The target is a hemerythrin-like domain-containing protein from Gammaproteobacteria.

Target sequence: MWDPFLDLGIESIDKQHRRIVDFINDLHEAHTSHNRLSVARTLDDLVDYTVTHFAFEEQLMKAAKYPLYDEHIKNHASFTAHIYQYKQRYEAGEDIVLPLISKLKLWLIHHIDVEDRKYIPYVNKNTTQSWIQTALTQFWKLTS

Starting minibinder sequence: QSISFEQLAFLAFYFFTASSEEDSDKFPEELAALEKIIEAMLKNPGKYSPDEIRFLRRMLSSLRRRRRRRQ

Modelled complex:
């Protein structure tokens, strides 16, 4: 369930945060349906999306010379390590889906409202689109 | 001449997550090309930090898993 209060004002970041919430809800639905394959697939997709989201934020903060960059990436690394631990426990057959969902929701709300909100004033919204366009241009040059 | 790690992170985001309203299966050729780019980057691991190598390996594993889903 998305709370508009969590919108930070950067469209790409806000969409990414909403998508993570969608993955968390999908994970819960897969679990309550007792579909173990669907849980595993959704968990893989959630982890992949979250790690990619962190990499994107870290590049924005680095380019913006955000003063608390080092602290922020340590928070990302710590959360990533925890998600992987839960994924490994799930693969080993442990019943961890509901505890994981609870931790994800609490962490995500705190991360967005407290940690991400601090870097937003440093990021130039127009420059972010330019970096993506530059990367796409280089990609198509290399693959044409 | 080559894609930097910063550019790779933006490309992974674009093709894998943010530009698609649906799942990433919309860009199978682009994802396959990205997989090959990451493989080439990992042949020269000394150019990257340990954190960057870890991301590259995680992304490669994810792209391979998604490709197998399409088979």
């Amino acid at each position: 369930m998305w709370d508009p209060f969590l919108d930070l004002g950067i469209e790409s970041i806000d969409k990414q945060h909403r998508r993570i919430v969608d993955f968390i809800n999908d994970l819960h639905e897969a679990h309550t349906s007792h579909n173990r394959l669907s849980v595993a697939r959704t968990l893989d997709d959630l982890v992949d999306y979250t790690v990619t989201h962190f990499a994107f934020e870290e590049q924005l903060m680095k380019a913006a010379k955000y003063p608390l960059y080092d602290e922020h990436i340590k928070n990302h690394a710590s959360f990533t390590a925890h998600i992987y631990q839960y994924k490994q426990r799930y693969e080993a057959g442990e019943d961890i889906v509901l505890p994981l969902i609870s931790k994800l929701k609490l962490w995500l709300i705190h991360h967005i409202d407290v940690e991400d909100r601090k870097y937003i004033p440093y990021v130039n919204k127009n420059t972010t689109q330019s970096w993506i366009q530059t990367a796409l241009t280089q990609f198509w040059k290399l693959t044409s | 001449q080559s894609i930097s790690f910063e550019q790779l992170a933006f490309l992974a985001f674009y093709f894998f997550t943010a530009s698609s309203e649906e799942d990433s299966d919309k860009f199978p050729e682009e994802l396959a090309a990205l997989e090959k780019i990451i493989e080439a980057m990992l042949k020269n691991p000394g150019k990257y930090s340990p954190d960057e190598i870890r991301f590259l390996r995680r992304m490669l594993s994810s792209l391979r898993r998604r490709r197998r889903r399409r088979q």

All structures and changes in binding described here are computed predictions, and none has been checked by experiment.

## Variant 1: E30P

E30 lies in helix 2 of the starting binder, the first baseline, which has no reliable pose from which to read contacts. With E30P, the design is predicted to bind worse and still lacks a pose. Proline may disrupt the helix, since it cannot donate a backbone hydrogen bond.

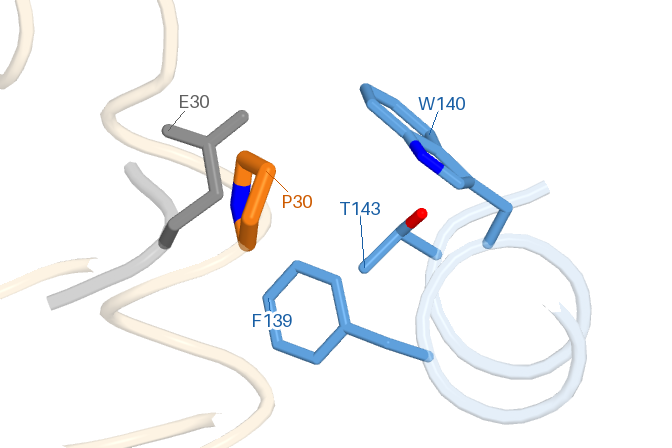
E30P near target F139, W140 and T143, with the old side chain in gray, the new one in orange and target residues in blue. These views use one predicted model apiece and draw its polar contacts as dashes; the text counts only contacts that most of the models share.

## Variant 2: E29K

E29K reverses a charge in binder helix 2, at a position whose contacts are unknown. Predicted binding stays about the same. The pose remains uncertain, and the baseline is kept.

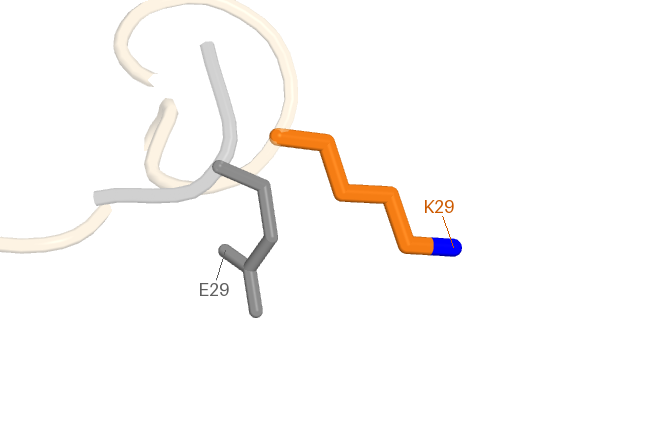
E29K, with no target residue near enough to show.

## Variant 3: R58K

R58, in binder helix 3, likewise has no assignable contacts. The lysine variant is predicted to bind worse and is dropped. The positive charge is preserved, and without a dependable pose the decline is unexplained.

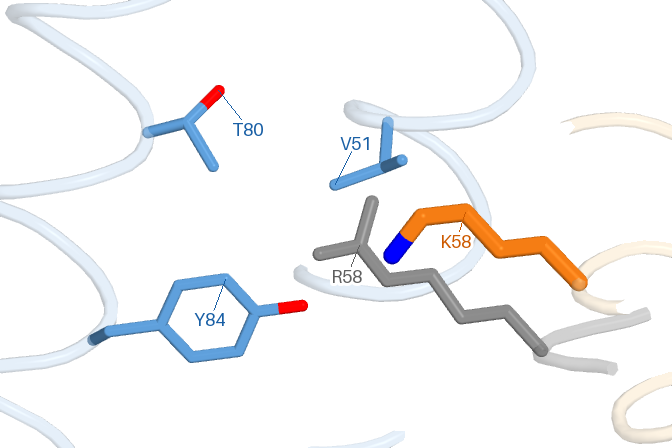
R58K with target V51, T80 and Y84.

## Variant 4: F10A

F10A removes an aromatic ring from helix 1 of the still unplaced binder. The variant is predicted to bind better and becomes the baseline. A defined pose emerges, with A10 resting against target W131. The phenylalanine probably left too little room for the helix to settle beside this large tryptophan.

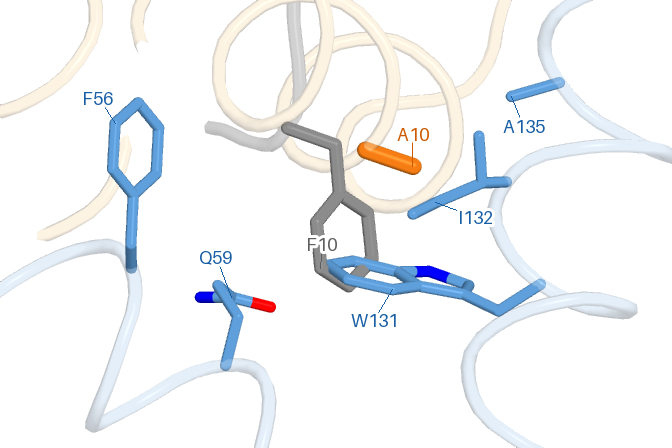
F10A with target F56, Q59, W131, I132 and A135.

## Variant 5: R58H

In the new baseline, binder R58 lies against target V51. Histidine here is predicted to bind better, and R58H is carried forward. H58 keeps the V51 contact, packs against target Y84 and hydrogen-bonds to both Y84 and target D48. Elsewhere, binder E21 gains a salt bridge to target K15. A compact polar ring may reach these partners more readily than the long, flexible chain of arginine or lysine.

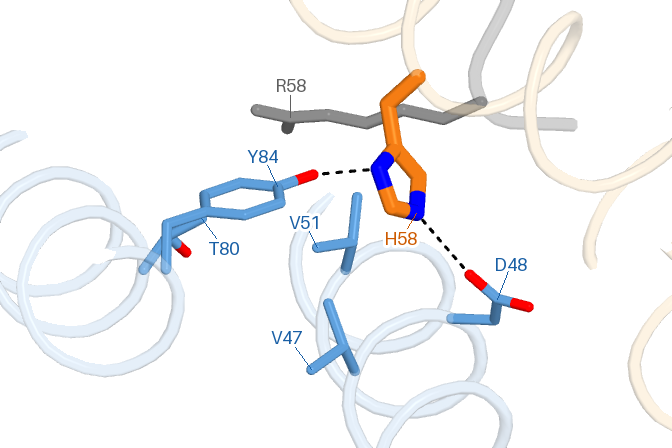
R58H with target V47, D48, V51, T80 and Y84.

## Variant 6: E29K

E29K is now applied to a baseline in which E29 makes no lasting contact with the target. Predicted binding is essentially unchanged, and the mutation is not kept. K29 finds no stable partner either, which suggests that this position lies outside the interface.

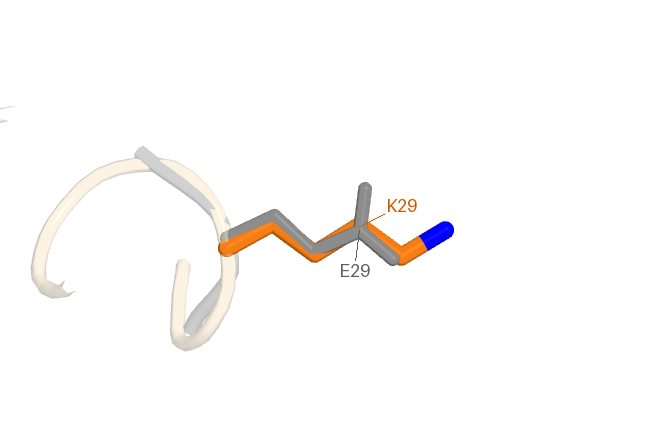
E29K, with no target residue in drawing range.

## Variant 7: A9V/E30Y

Binder A9, in helix 1, only grazes target A55, Q59 and W131, while E30 lies against target F139. The double mutant is predicted to bind better and replaces the baseline. V9 packs against all three of those neighbors as well as target F56, and Y30 retains the F139 contact. Binder S20 loses a backbone hydrogen bond to target R19, and the bridge from binder E21 to target K15 disappears. Valine plausibly fills spare room, and tyrosine may suit an aromatic neighbor better than glutamate does, but their contributions cannot be separated.

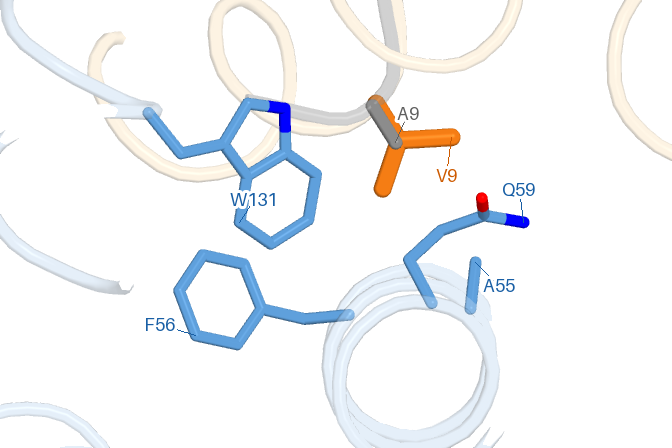
The A9V mutation of this pair, with target A55, F56, Q59 and W131.

## Variant 8: V9Y

Binder V9 sits among target A55, F56, Q59 and W131. With tyrosine in its place, the design is predicted to bind far worse, so valine stays. The binder no longer has a reliable pose. A recess that accommodates alanine or valine is probably too small for an aromatic ring.

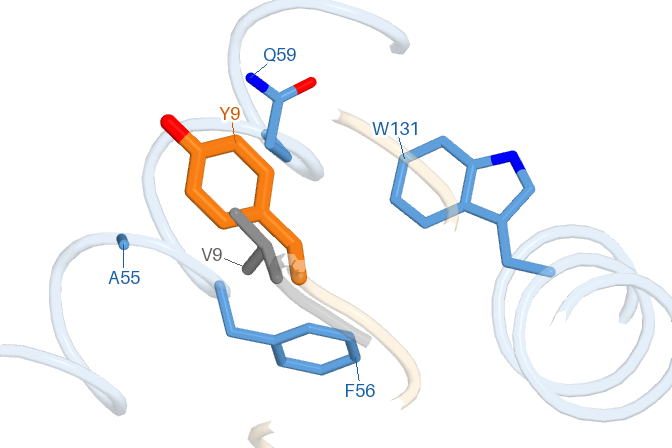
V9Y with target A55, F56, Q59 and W131.

## Variant 9: F13S

F13, in binder helix 1, contacts target Q16, F56 and I132. The serine variant is predicted to bind better and is adopted. S13 touches only F56, and the surrounding contacts rearrange. Binder E6, Y14 and F16 gain packing against target Q59, I132 and Y49, respectively. Meanwhile, target W131 loses its backbone hydrogen bond with binder E6 and its packing with binder V9 and A10. The small side chain may let the helix seat more comfortably, although these mixed changes do not fully explain the gain.

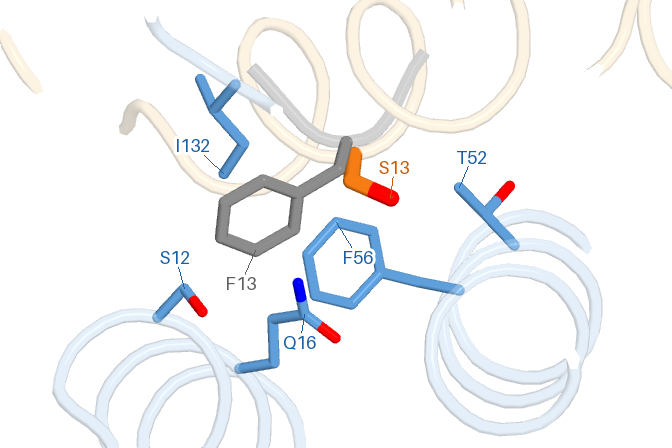
F13S with target S12, Q16, T52, F56 and I132.

## Variant 10: S2N

S2, in the binder's N-terminal loop, just brushes target Q138 and L142. S2N makes no appreciable difference to predicted binding and is left out. Asparagine touches the same residues just as lightly, so the two polar side chains seem interchangeable here.

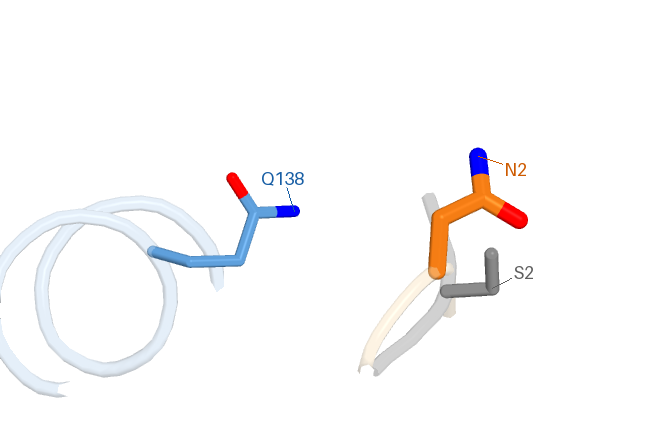
S2N beside target Q138.

## Variant 11: S20R

S20, in binder helix 1, has no persistent target contact. S20R is predicted to bind better, making this variant the baseline. R20 forms salt bridges with target D22 and D26 and packs against target R19 and D22. Binder T17 gains a backbone hydrogen bond to R19, while binder E6 loses its packing on target Q59. Arginine's length and positive charge likely let it use an acidic patch beyond serine's reach.

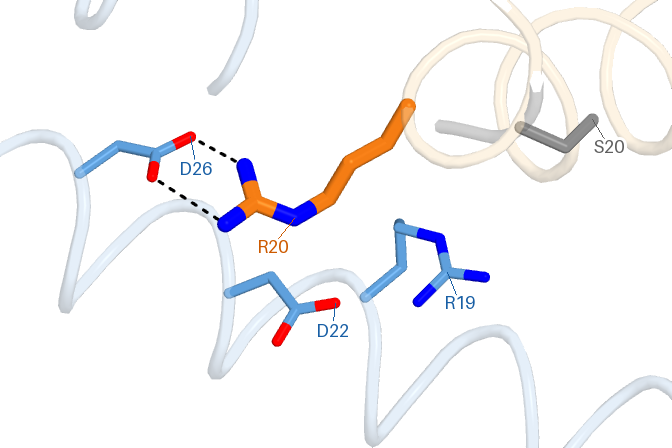
S20R with target R19, D22 and D26, with the previous binder superimposed on the new pose.

## Variant 12: E6Q

E6, in binder helix 1, now makes only glancing contact with target Q59. Predicted binding is much the same with glutamine, and the baseline stands. Q6 packs against target W131, but neither this contact nor the removal of the charge appears to matter much.

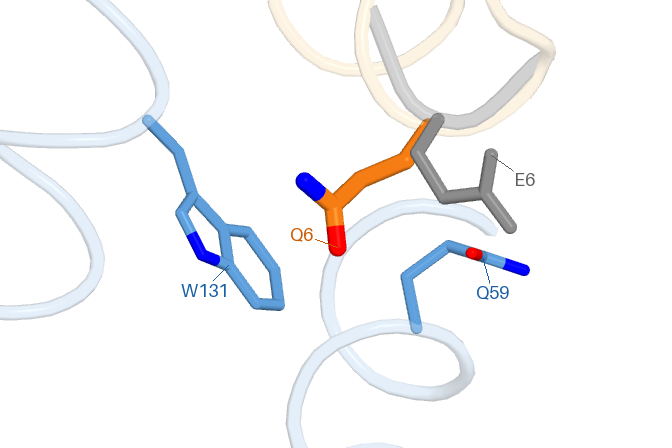
E6Q with target Q59 and W131.

## Variant 13: L11E

L11, in binder helix 1, packs against target A135, L136 and F139. The glutamate variant is predicted to bind far worse and is discarded. E11 still touches L136 and F139 but loses A135. Binder I3, F15 and T17 lose packing on target Q138, F139 and Y49, respectively, and new contacts from binder F16, A33 and L34 do not compensate. The likely cause is the cost of taking a charged group out of water and placing it against a nonpolar surface.

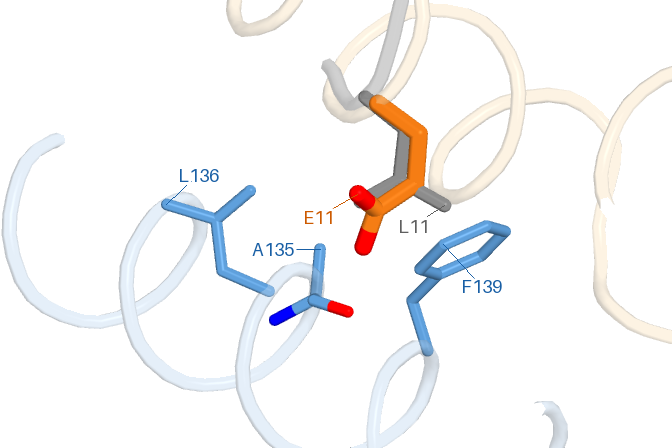
L11E with target A135, L136 and F139.

## Variant 14: F5T

F5, in binder helix 1, rests on target Q59. Threonine here is predicted to bind worse, so F5 is retained. T5 scarcely reaches Q59. Binder L34 gains contact with target F139, but binder T17 loses its backbone hydrogen bond to target R19, binder F55 its packing on target T52, and binder R66 its salt bridge to target D48. These scattered losses suggest that the ring helps steady the binder's fold or orientation.

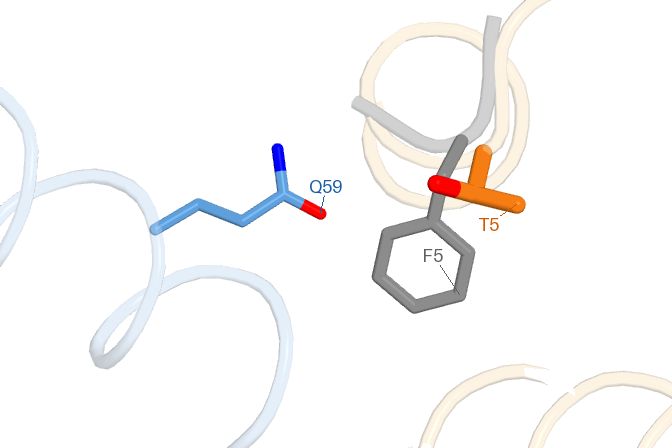
F5T beside target Q59.

## Variant 15: S13N

Binder S13 packs against target F56 alone. S13N is predicted to bind worse and is not adopted. N13 keeps that contact, adds packing against target Q16 and T52, and hydrogen-bonds to Q16, so a richer set of contacts does not ensure a gain. Since serine also fares better than phenylalanine, space here is probably limited.

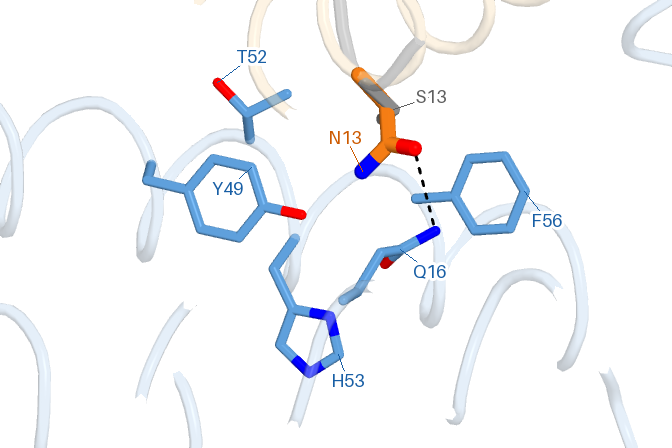
S13N with target Q16, Y49, T52, H53 and F56.

## Variant 16: T17W

T17, in binder helix 1, packs against and hydrogen-bonds to target Y49, and makes a backbone hydrogen bond with target R19. With tryptophan, the design is predicted to bind worse, and the baseline holds. W17 keeps the backbone bond and packs against both residues, but the hydrogen bond to Y49 is gone. Binder F55 also loses contact with target T52. Extra bulk seems a poor substitute for threonine's well-placed hydroxyl.

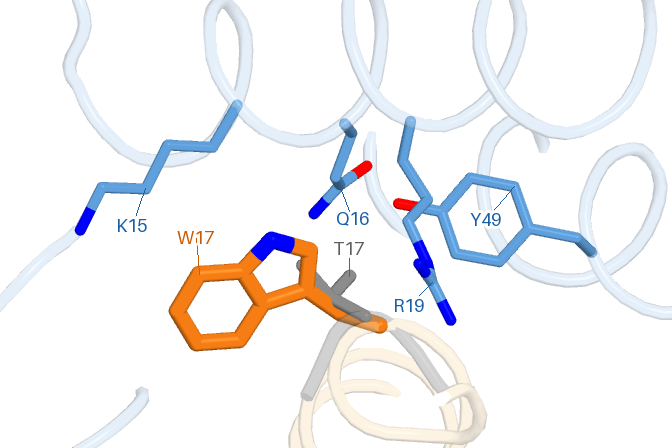
T17W with target K15, Q16, R19 and Y49.

## Variant 17: I3V/A12V/Y14H

Binder I3, in the N-terminal loop, packs against target Q138 and L142. In helix 1, A12 skims target T52 and Y14 lies against target L136. The triple mutant is predicted to bind better and becomes the baseline. V3 touches its neighbors only lightly, V12 packs against T52, and H14 keeps the L136 contact. Binder M59 takes over from H58 in packing against target V51, and binder F5 loses contact with target Q59. Closer packing at position 12 is a plausible contributor, but no single mutation can be credited.

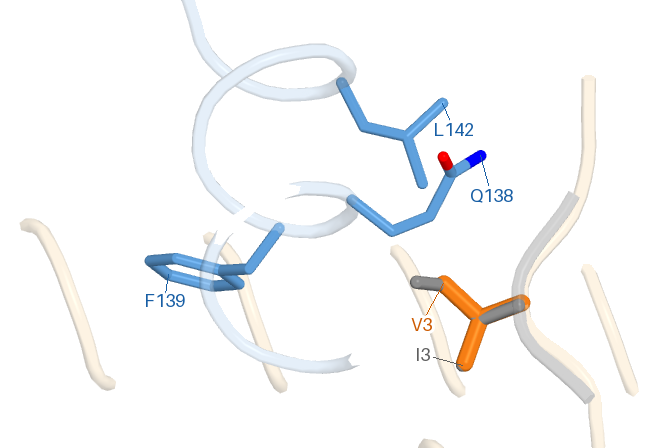
The I3V mutation of this triple, with target Q138, F139 and L142.

## Variant 18: M59F/R65P

In binder helix 3, M59 packs against target V51, and R65 forms salt bridges with target D44 and D48. This pair of mutations is predicted to bind far worse and is rejected. No dependable pose remains. Proline removes the charge behind those bridges and may distort the helix, while a rigid phenylalanine may crowd V51. Either or both could be responsible.

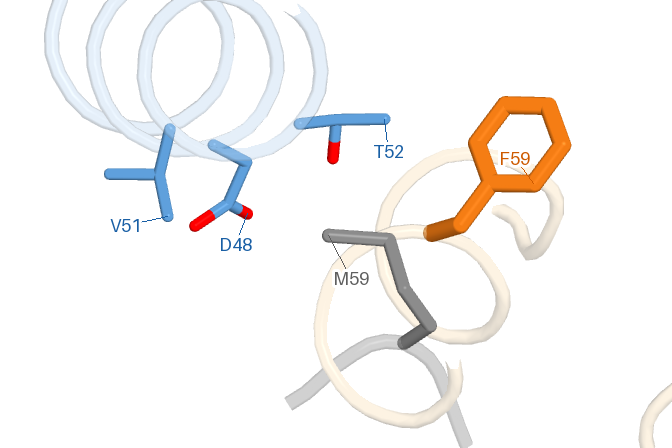
The M59F mutation of this pair, with target D48, V51 and T52.

## The final design

Variant 17 is the best design overall. It carries I3V/A9V/F10A/A12V/F13S/Y14H/S20R/E30Y/R58H, has a confidently modelled interface, and is predicted to bind far better than the starting binder.

Final sequence: QSVSFEQLVALVSHFFTASREEDSDKFPEYLAALEKIIEAMLKNPGKYSPDEIRFLRHMLSSLRRRRRRRQ

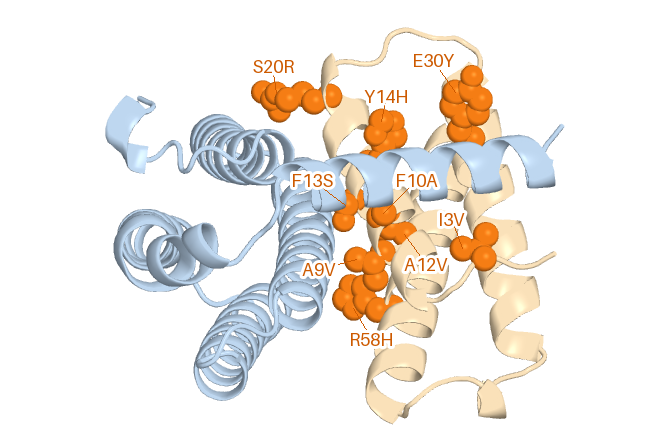
The final complex, with the target in pale blue, the binder in pale orange and side chains that differ from the start as orange spheres.

## What the target wants from a binder

The predictions favor a closely fitting helix 1 with small side chains facing target F56 and W131: valine at binder position 9, alanine at 10 and serine at 13. They also favor nonpolar cover for target A135, L136 and F139, centered on binder L11 and extended over F139 by binder F15, Y30, A33 and I37. Binder V12, F55 and M59 cover the surface around target V51 and T52, although these contacts are not tested individually.

Around this packing, the preferred side chains match the target's polar groups. Binder T17 hydrogen-bonds to target Y49, binder H58 to target D48, and binder R20 pairs with target D22 and D26. In the final model, binder R65, R66 and R69 form salt bridges with the acidic patch of target D44, D45 and D48.

The predictions disfavor aromatic bulk at binder positions 9, 10, 13 and 17, even asparagine at 13, a negative charge at 11, and threonine in place of F5. Both variants that put proline in a helix also fare poorly. Binder positions 2, 6 and 29 tolerate the substitutions tried, with no predicted benefit.